The surface this nanobody covers runs from a helix, through a short loop, and along a strand of its target, a putative quinol monooxygenase from Alphaproteobacteria.

Target sequence: MVSLMAIIRCKPGSVETVLGALLAVGDYVKAHEAGTLDYVVIRSTDDPSILITQERFADAAAMTAHNDGDGSKAFFSATIGLLGEVTVHVGDVVNAVSAKR

Starting nanobody: QVQLVESGGGLVQAGDSLRLSCAASGRSLDDYAIAWFRQAPGKEREFVAAILWSSGDTYYADSVRGRFTISKDNAKNTVNLRMNSLKSEDTAIYYCAAFEPIFAGGGDRKVGLDYWGQGTQVTVSS

Computed backbone of the complex, before any changes:
């Protein structure tokens, strides 16, 4: 399993638009991307201009399909010019524990 | 390192056309989007148009759609902005920028280390 985390600093005044675009990616993932196992959108509590995604993929091919897919292209179109600095980290999942019962 | 040099700005009348050019050098643009932004006095820099270098896909701000056309010339390593039906509200410094789209690549990256030209002034008198 492969994990991706993106830390997105939105330009002034753009955070709600970028958030809406991230939620639209979530809708696309739910409908079309069986290989995208988790897609979590996070709003920073201390800096309202920062949005974070935490994503898990079945494998690297599933991640590539997500990054090259129509959901991600629609995100680019909806947010061009609205993003500041974005940091992306990709890694292999070493361990995952959930307290779900 | 990508270096960008804009040219083609000037003073024109409302309704006129103008063509801006952005010459890129330094490295391959294959993973880059090349974009035009503009900044009017007292306003934030705003997106105008972009082209993905490898695919040729284009994107436009609503305020310029149908009036402006972005294109590339692979042989000259340039991006052009053809601006038709210019209005006084198009008056701004126009910047060429290169940036890596967030969906590019499959590894770690830091997007926002974009490259900017010095800008070229476009003034539209009524």
């Amino acid at each position: 399993m492969v994990s991706l985390m993106a830390i997105i600093r939105c330009k002034p005044g753009s955070v709600e638009t970028v958030l809406g675009a991230l939620l639209a990616v979530g809708d696309y993932v739910k409908a079309h991307e069986a290989g995208t196992l988790d897609y979590v959108v996070i709003r920073s509590t201390d800096d309202p201009s920062i949005l974070i995604t935490q994503e898990r993929f079945a494998d690297a091919a599933a991640m590539t399909a997500h990054n090259d897919g129509d959901g991600s292209k629609a995100f680019f179109s909806a947010t061009i010019g609205l993003l500041g600095e974005v940091t992306v980290h990709v890694g292999d999942v070493v361990n995952a524990v959930s307290a779900k019962r | 390192q990508v270096q960008l040099v804009e040219s083609g700005g000037g003073l024109v009348q409302a309704g006129d056309s103008l063509r801006l050019s952005c010459a890129a050098s330094g490295r391959s643009l294959d993973d880059y989007a090349i974009a035009w932004f503009r900044q009017a006095p007292g306003k934030e820099r705003e997106f105008v148009a972009a082209i993905l270098w490898s695919s040729g896909d284009t994107y436009y701000a609503d305020s310029v759609r149908g009036r402006f056309t972005i294109s590339k010339d692979n042989a000259k390593n340039t991006v052009n902005l053809r601006m038709n039906s210019l209005k006084s509200e198009d008056t701004a410094i126009y910047y060429c920028a290169a940036f890596e789209p967030i969906f590019a690549g499959g590894g770690d990256r830091k997007v926002g280390l974009d490259y900017w030209g010095q800008g070229t002034q476009v003034t539209v008198s009524s």

Numbering is sequential along each chain, without an antibody scheme. At the start, the binder's CDR2 and CDR3 loops gather around target F76 on the helix, framework residues cover target I80 and G81, and CDR3 follows the target strand from E85 to V90. Structures and outcomes are computed rather than measured, so every verdict on binding is a prediction. Each mutant is built on, and compared with, the best design so far, called the template.

Q: What does D to Y at position 114, in the binder's CDR3, do?

A: It is expected to help. D114 has no lasting contact with the target, and the tyrosine only grazes target G81. So little contact hardly explains the gain, though shedding a charge beside the target's nonpolar loop may contribute. This mutant becomes the template.

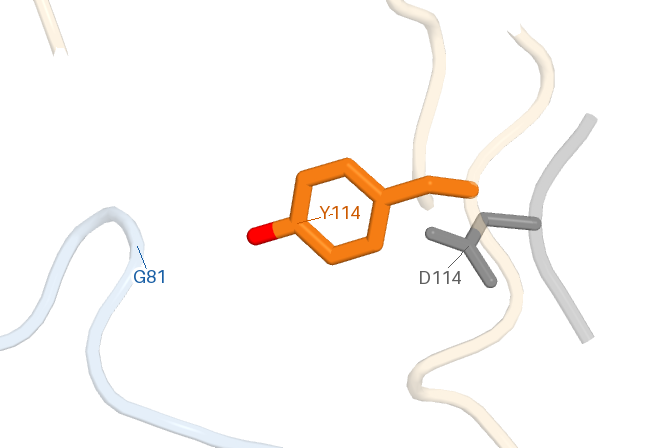
D to Y at position 114 near target G81, with the old side chain gray, the new one orange and target residues blue. Each close-up shows one of several predicted models, with close polar atoms joined by dashes; the discussion ignores those that don't recur across predictions.

Q: How does D to S at position 108 in CDR3 fare?

A: This substitution is expected to hurt. D108 rests against target H89 and hydrogen bonds to both that residue and the backbone of target V90. Serine keeps the packing and the V90 bond but loses the bond to H89, suggesting that the carboxylate is a useful partner for the histidine.

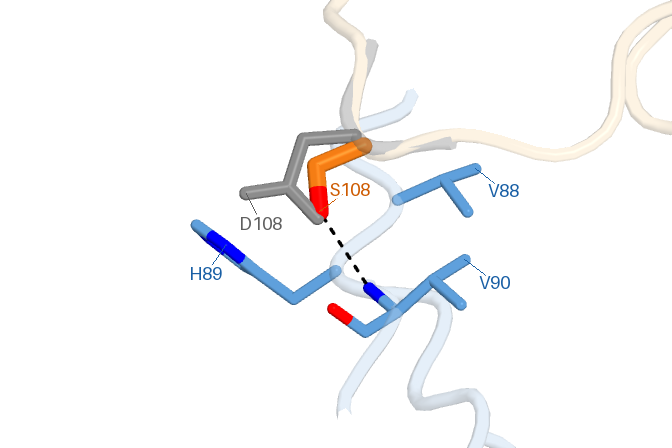
D to S at position 108, with target V88, H89 and V90.

Q: What about I to F at position 102, D to T at position 108 and V to S at position 111, all in CDR3?

A: Together they are expected to hurt. F102 keeps the isoleucine's contacts with target I8, F75 and V86 and adds L83 and V88. However, T108 trades the links to target H89 and V90 for a backbone bond with V88, and S111 gives up the valine's backbone bond and packing with target V86. Binder R109 also loses its hold on target V88, and binder F103 leaves target N67. The strand pairing looks disrupted, but no single substitution can be blamed.

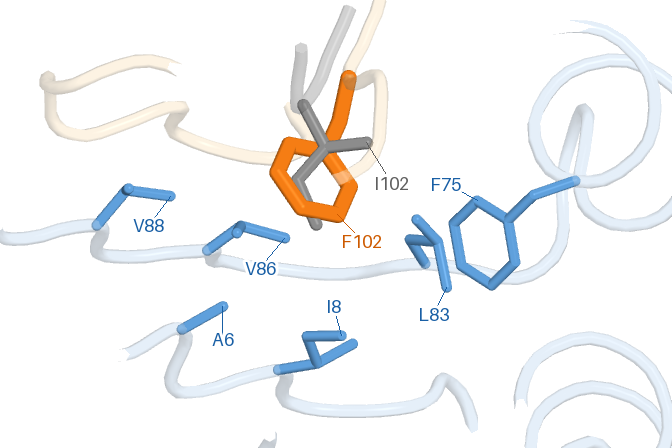
I to F at position 102, among target I8, F75, L83, V86 and V88.

Q: And D to F at position 108 alone?

A: The expectation is that it hurts. The ring lies against target H89 but makes neither of the aspartate's hydrogen bonds, and binder R109 stops packing on target V88. As with serine, touching H89 seems a poor replacement for bonding to it.

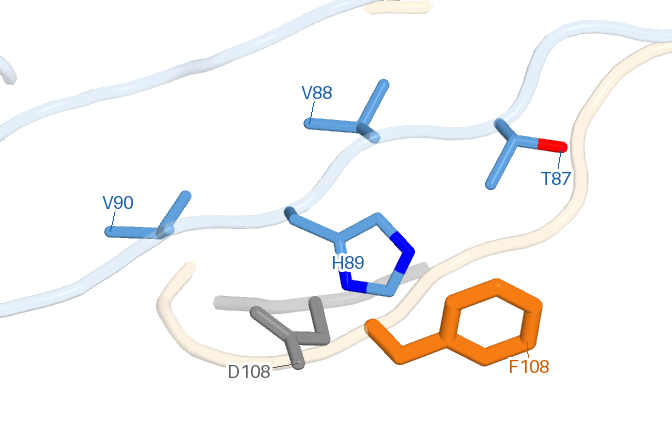
D to F at position 108, beside the target strand from T87 to V90.

Q: What follows from F to W at position 103, G to Y at position 105 and V to A at position 111, in CDR3?

A: The combination is expected to hurt badly. W103 stays on target N67 and swaps S72 for F76, while Y105, like the glycine, only brushes N67. A111 loses the backbone bond and packing with target V86. Nearby, binder D108 loses its bond to target V90, and binder R109 its packing on V88. A loosened strand is a plausible cause, though the substitutions cannot be separated.

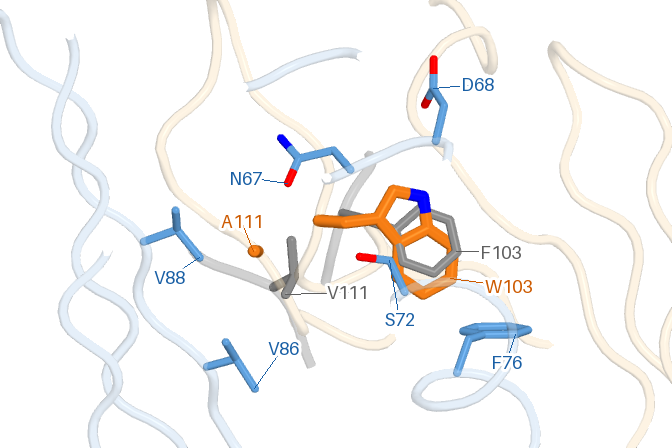
F to W at position 103 and V to A at position 111, with target N67, S72, F76, V86 and V88.

Q: Where does G to L at position 107 in CDR3 lead?

A: It is expected to hurt a great deal. The glycine skims target V88 and V90. Leucine settles against V90, but binder R109 no longer packs on V88. Glycine permits backbone shapes that other residues resist, and the loop may need one here.

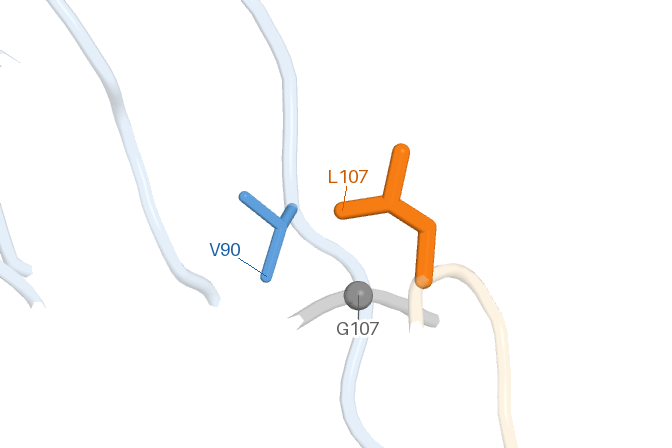
G to L at position 107, next to target V90.

Q: What is the effect of Y to K at position 59, in CDR2?

A: This is expected to hurt severely. Y59 lies across target F76, S77 and I80, and with lysine the complex cannot be modelled reliably. A flexible, charged side chain is probably a poor stand-in for a broad ring on this largely hydrophobic patch.

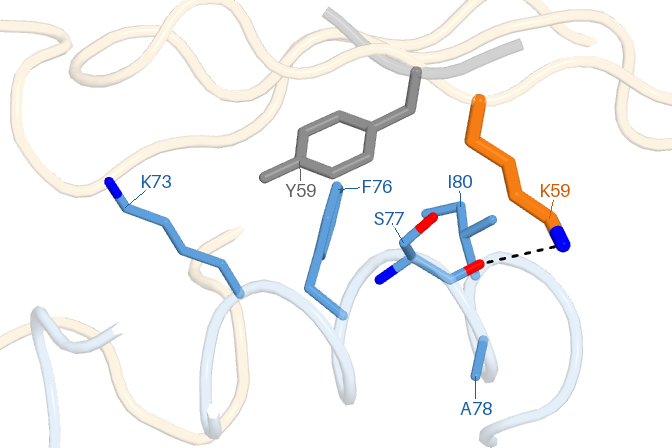
Y to K at position 59, with target K73, F76, S77 and I80.

Q: How about G to T at position 112 in CDR3?

A: Threonine is expected to hurt. It packs against target E85, where glycine only brushes G84 and E85. The added contact does not explain the loss, though branching close to the backbone may fit awkwardly here.

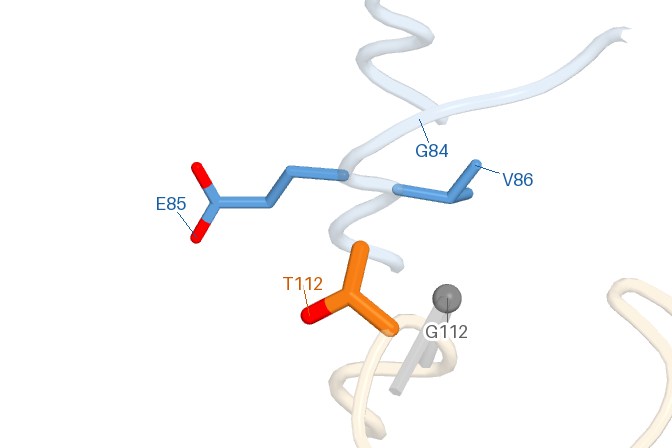
G to T at position 112, with target G84, E85 and V86.

Q: What happens with V to W at position 111 in CDR3?

A: It is expected to hurt heavily. V111 packs against target V86 and pairs with it backbone to backbone, while the tryptophan mutant has no dependable binding arrangement. Valine suits a strand, and the large ring probably cannot fit where the backbones meet.

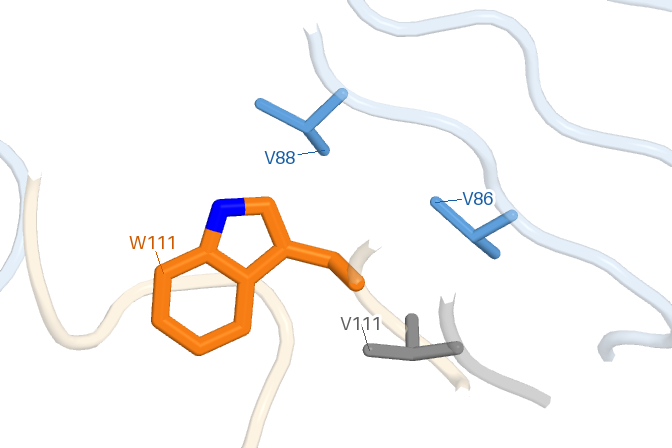
V to W at position 111, near target V86 and V88.

Q: What does L to R at position 52, in CDR2, bring?

A: Arginine is expected to hurt. Leucine sits against target F76, which the new side chain hardly reaches. Replacing nonpolar packing with a charge beside that ring is the likely cost.

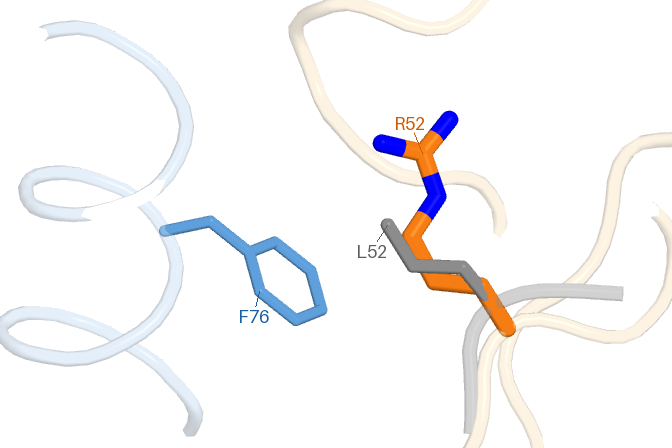
L to R at position 52, beside target F76.

Q: How does G to F at position 106 in CDR3 turn out?

A: This mutant is expected to hurt binding. The glycine lightly touches target M63 and V90, whereas phenylalanine grazes V88 and the binder shifts on the target. Binder F37 loses target G81, and binder I102 loses target I8 and F75. The ring's bulk seems to displace good contacts elsewhere.

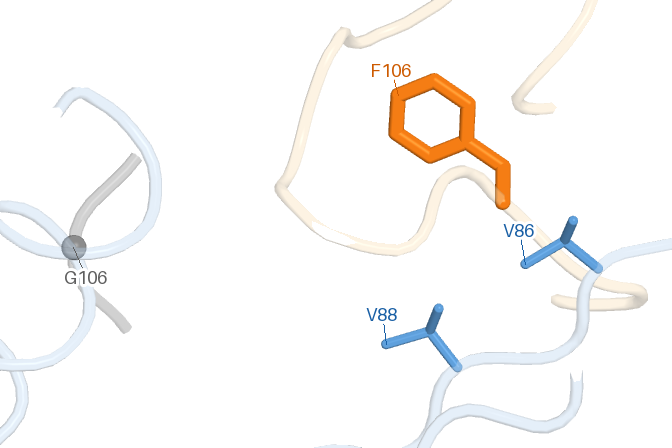
G to F at position 106, with target V86 and V88 and the old binder laid onto the new pose.

Q: And G to I at position 107?

A: It is expected to hurt greatly. Isoleucine makes no persistent target contact, losing even the glycine's light touch on V88 and V90. Since leucine reaches V90 and fares badly too, the trouble probably lies in the loop's shape or available room.

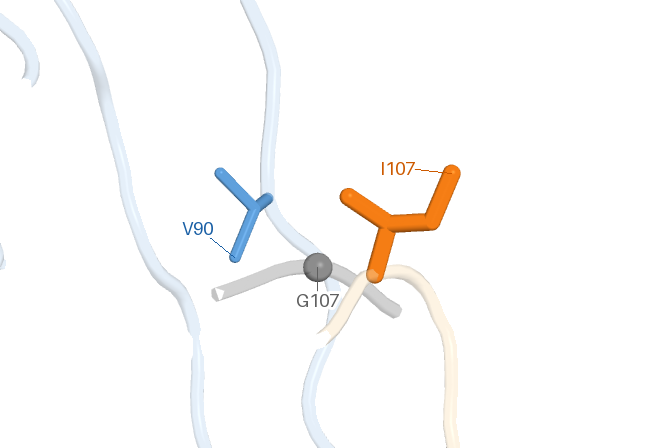
G to I at position 107, near target V90.

Q: What comes of D to T at position 57 and Y to D at position 59 in CDR2, plus G to M at position 106 in CDR3?

A: The set is expected to hurt sharply. In the template, D57 forms a salt bridge with target K73, Y59 covers target F76, S77 and I80, and G106 skims target M63 and V90. The mutant yields no trustworthy complex. A charge at position 59 recalls the lysine result, but the other substitutions may share the blame.

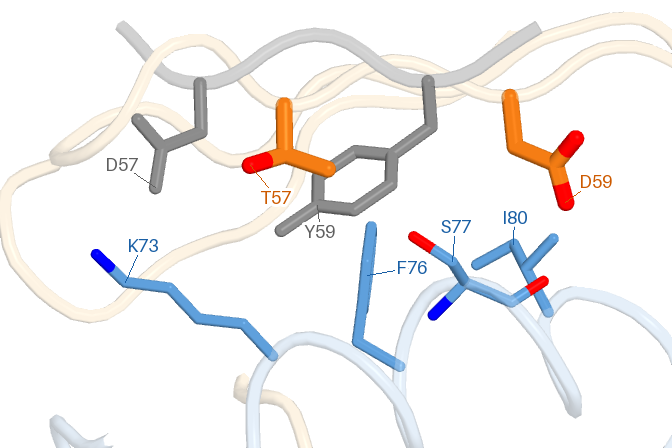
Y to D at position 59 and D to T at position 57, with target K73, F76, S77 and I80.

Q: What does G to N at position 112 do?

A: Asparagine is expected to help. Where glycine barely meets the target, N112 hydrogen bonds to the backbone of target L83 and G84. Binder L113 gains packing on target E85, while binder K110 loses its packing there and binder F103 leaves target S72. The amide seems to reach backbone partners that threonine does not, and asparagine also tolerates glycine-like backbone shapes. This mutant is the new template.

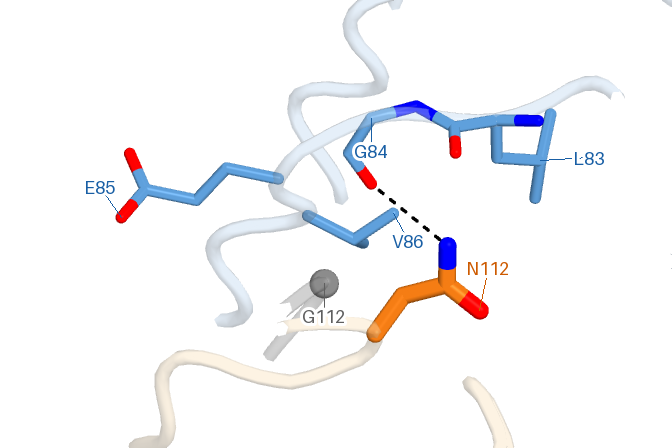
G to N at position 112, with target L83, G84, E85 and V86.

Q: What of L to F at position 52 in CDR2, with F to Y at position 103 and G to A at position 106 in CDR3?

A: These are expected to hurt markedly. F52 still packs on target F76, Y103 keeps target N67 but trades F76 for S72, and A106 loses the glycine's faint contacts. Binder F99 picks up target I80 as binder Y59 loses it, and binder K110 regains target E85. These modest rearrangements do not readily account for so large a drop.

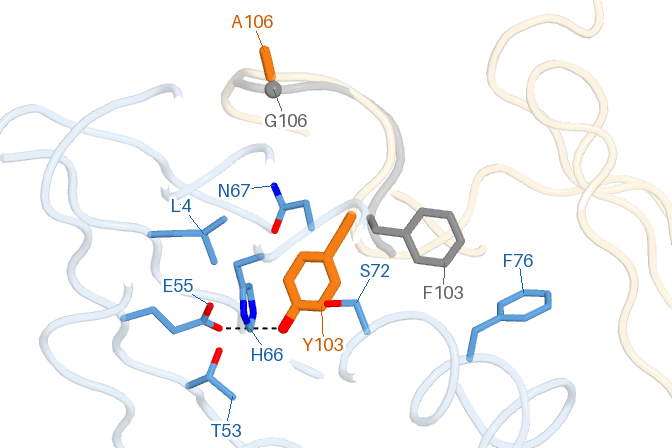
F to Y at position 103 and G to A at position 106, with target residues including N67, S72 and F76.

Q: How do A to V at position 33 in CDR1, and G to S at position 106 and L to V at position 113 in CDR3, fare together?

A: They are expected to help. V33 packs on target F76, which alanine only brushes. S106 loses the glycine's faint contacts, and V113 rests on target E85 as leucine does. Fuller packing around F76 is a plausible reason, but no mutant isolates it. All three substitutions enter the template.

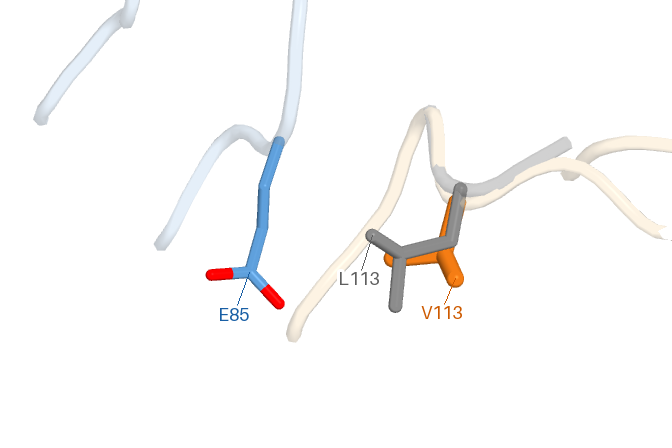
L to V at position 113, beside target E85.

Q: What results from R to Y at position 109 in CDR3?

A: Tyrosine is expected to hurt substantially. It keeps the backbone bond with target V88 but loses the arginine's packing on that residue. Binder D57 gains a salt bridge with target K73 and binder N112 packs on target V86, evidently without compensating. Arginine's long, flexible stem may lie along V88 in a way a rigid ring cannot.

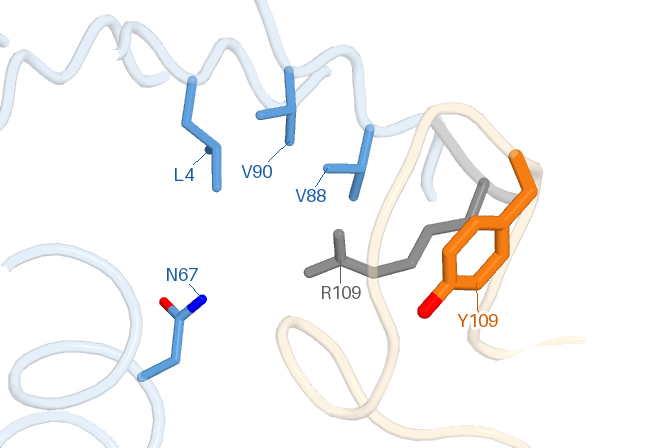
R to Y at position 109, with target L4, N67, V88 and V90.

The best design overall carries V33, S106, N112, V113 and Y114. Its interface is modelled with confidence, and it is predicted to bind far better than the starting nanobody.

Final nanobody: QVQLVESGGGLVQAGDSLRLSCAASGRSLDDYVIAWFRQAPGKEREFVAAILWSSGDTYYADSVRGRFTISKDNAKNTVNLRMNSLKSEDTAIYYCAAFEPIFAGSGDRKVNVYYWGQGTQVTVSS

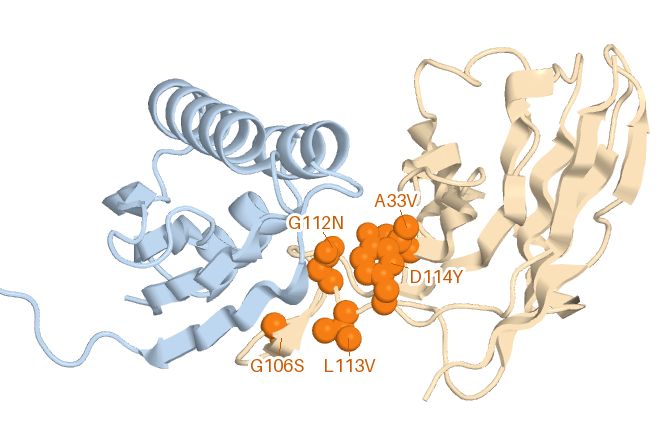
The whole final complex, with the target pale blue, the binder pale orange and side chains that differ from the start as orange spheres.

For this target, the predictions favor nonpolar cover on the helix and loop. Binder V33, Y59, F99, P101 and F103 surround target F76, I102 reaches target I8, F75 and V86, and framework F37 and F47 cover target G81 and I80. They favor an aromatic ring at binder position 59, and disfavor charge there or arginine at position 52.

Along the target strand, they favor backbone pairing backed by fitting side chains: a compact valine at binder position 111 against V86, arginine at 109 along V88, and aspartate at 108 bonding to H89 and V90. Asparagine at 112 adds bonds to the target's L83 and G84 backbone, and tyrosine is preferred to aspartate at 114. The predictions also favor keeping glycine at 107 and a small residue at 106, and avoiding threonine at 112 and large rings at 108, 109 or 111.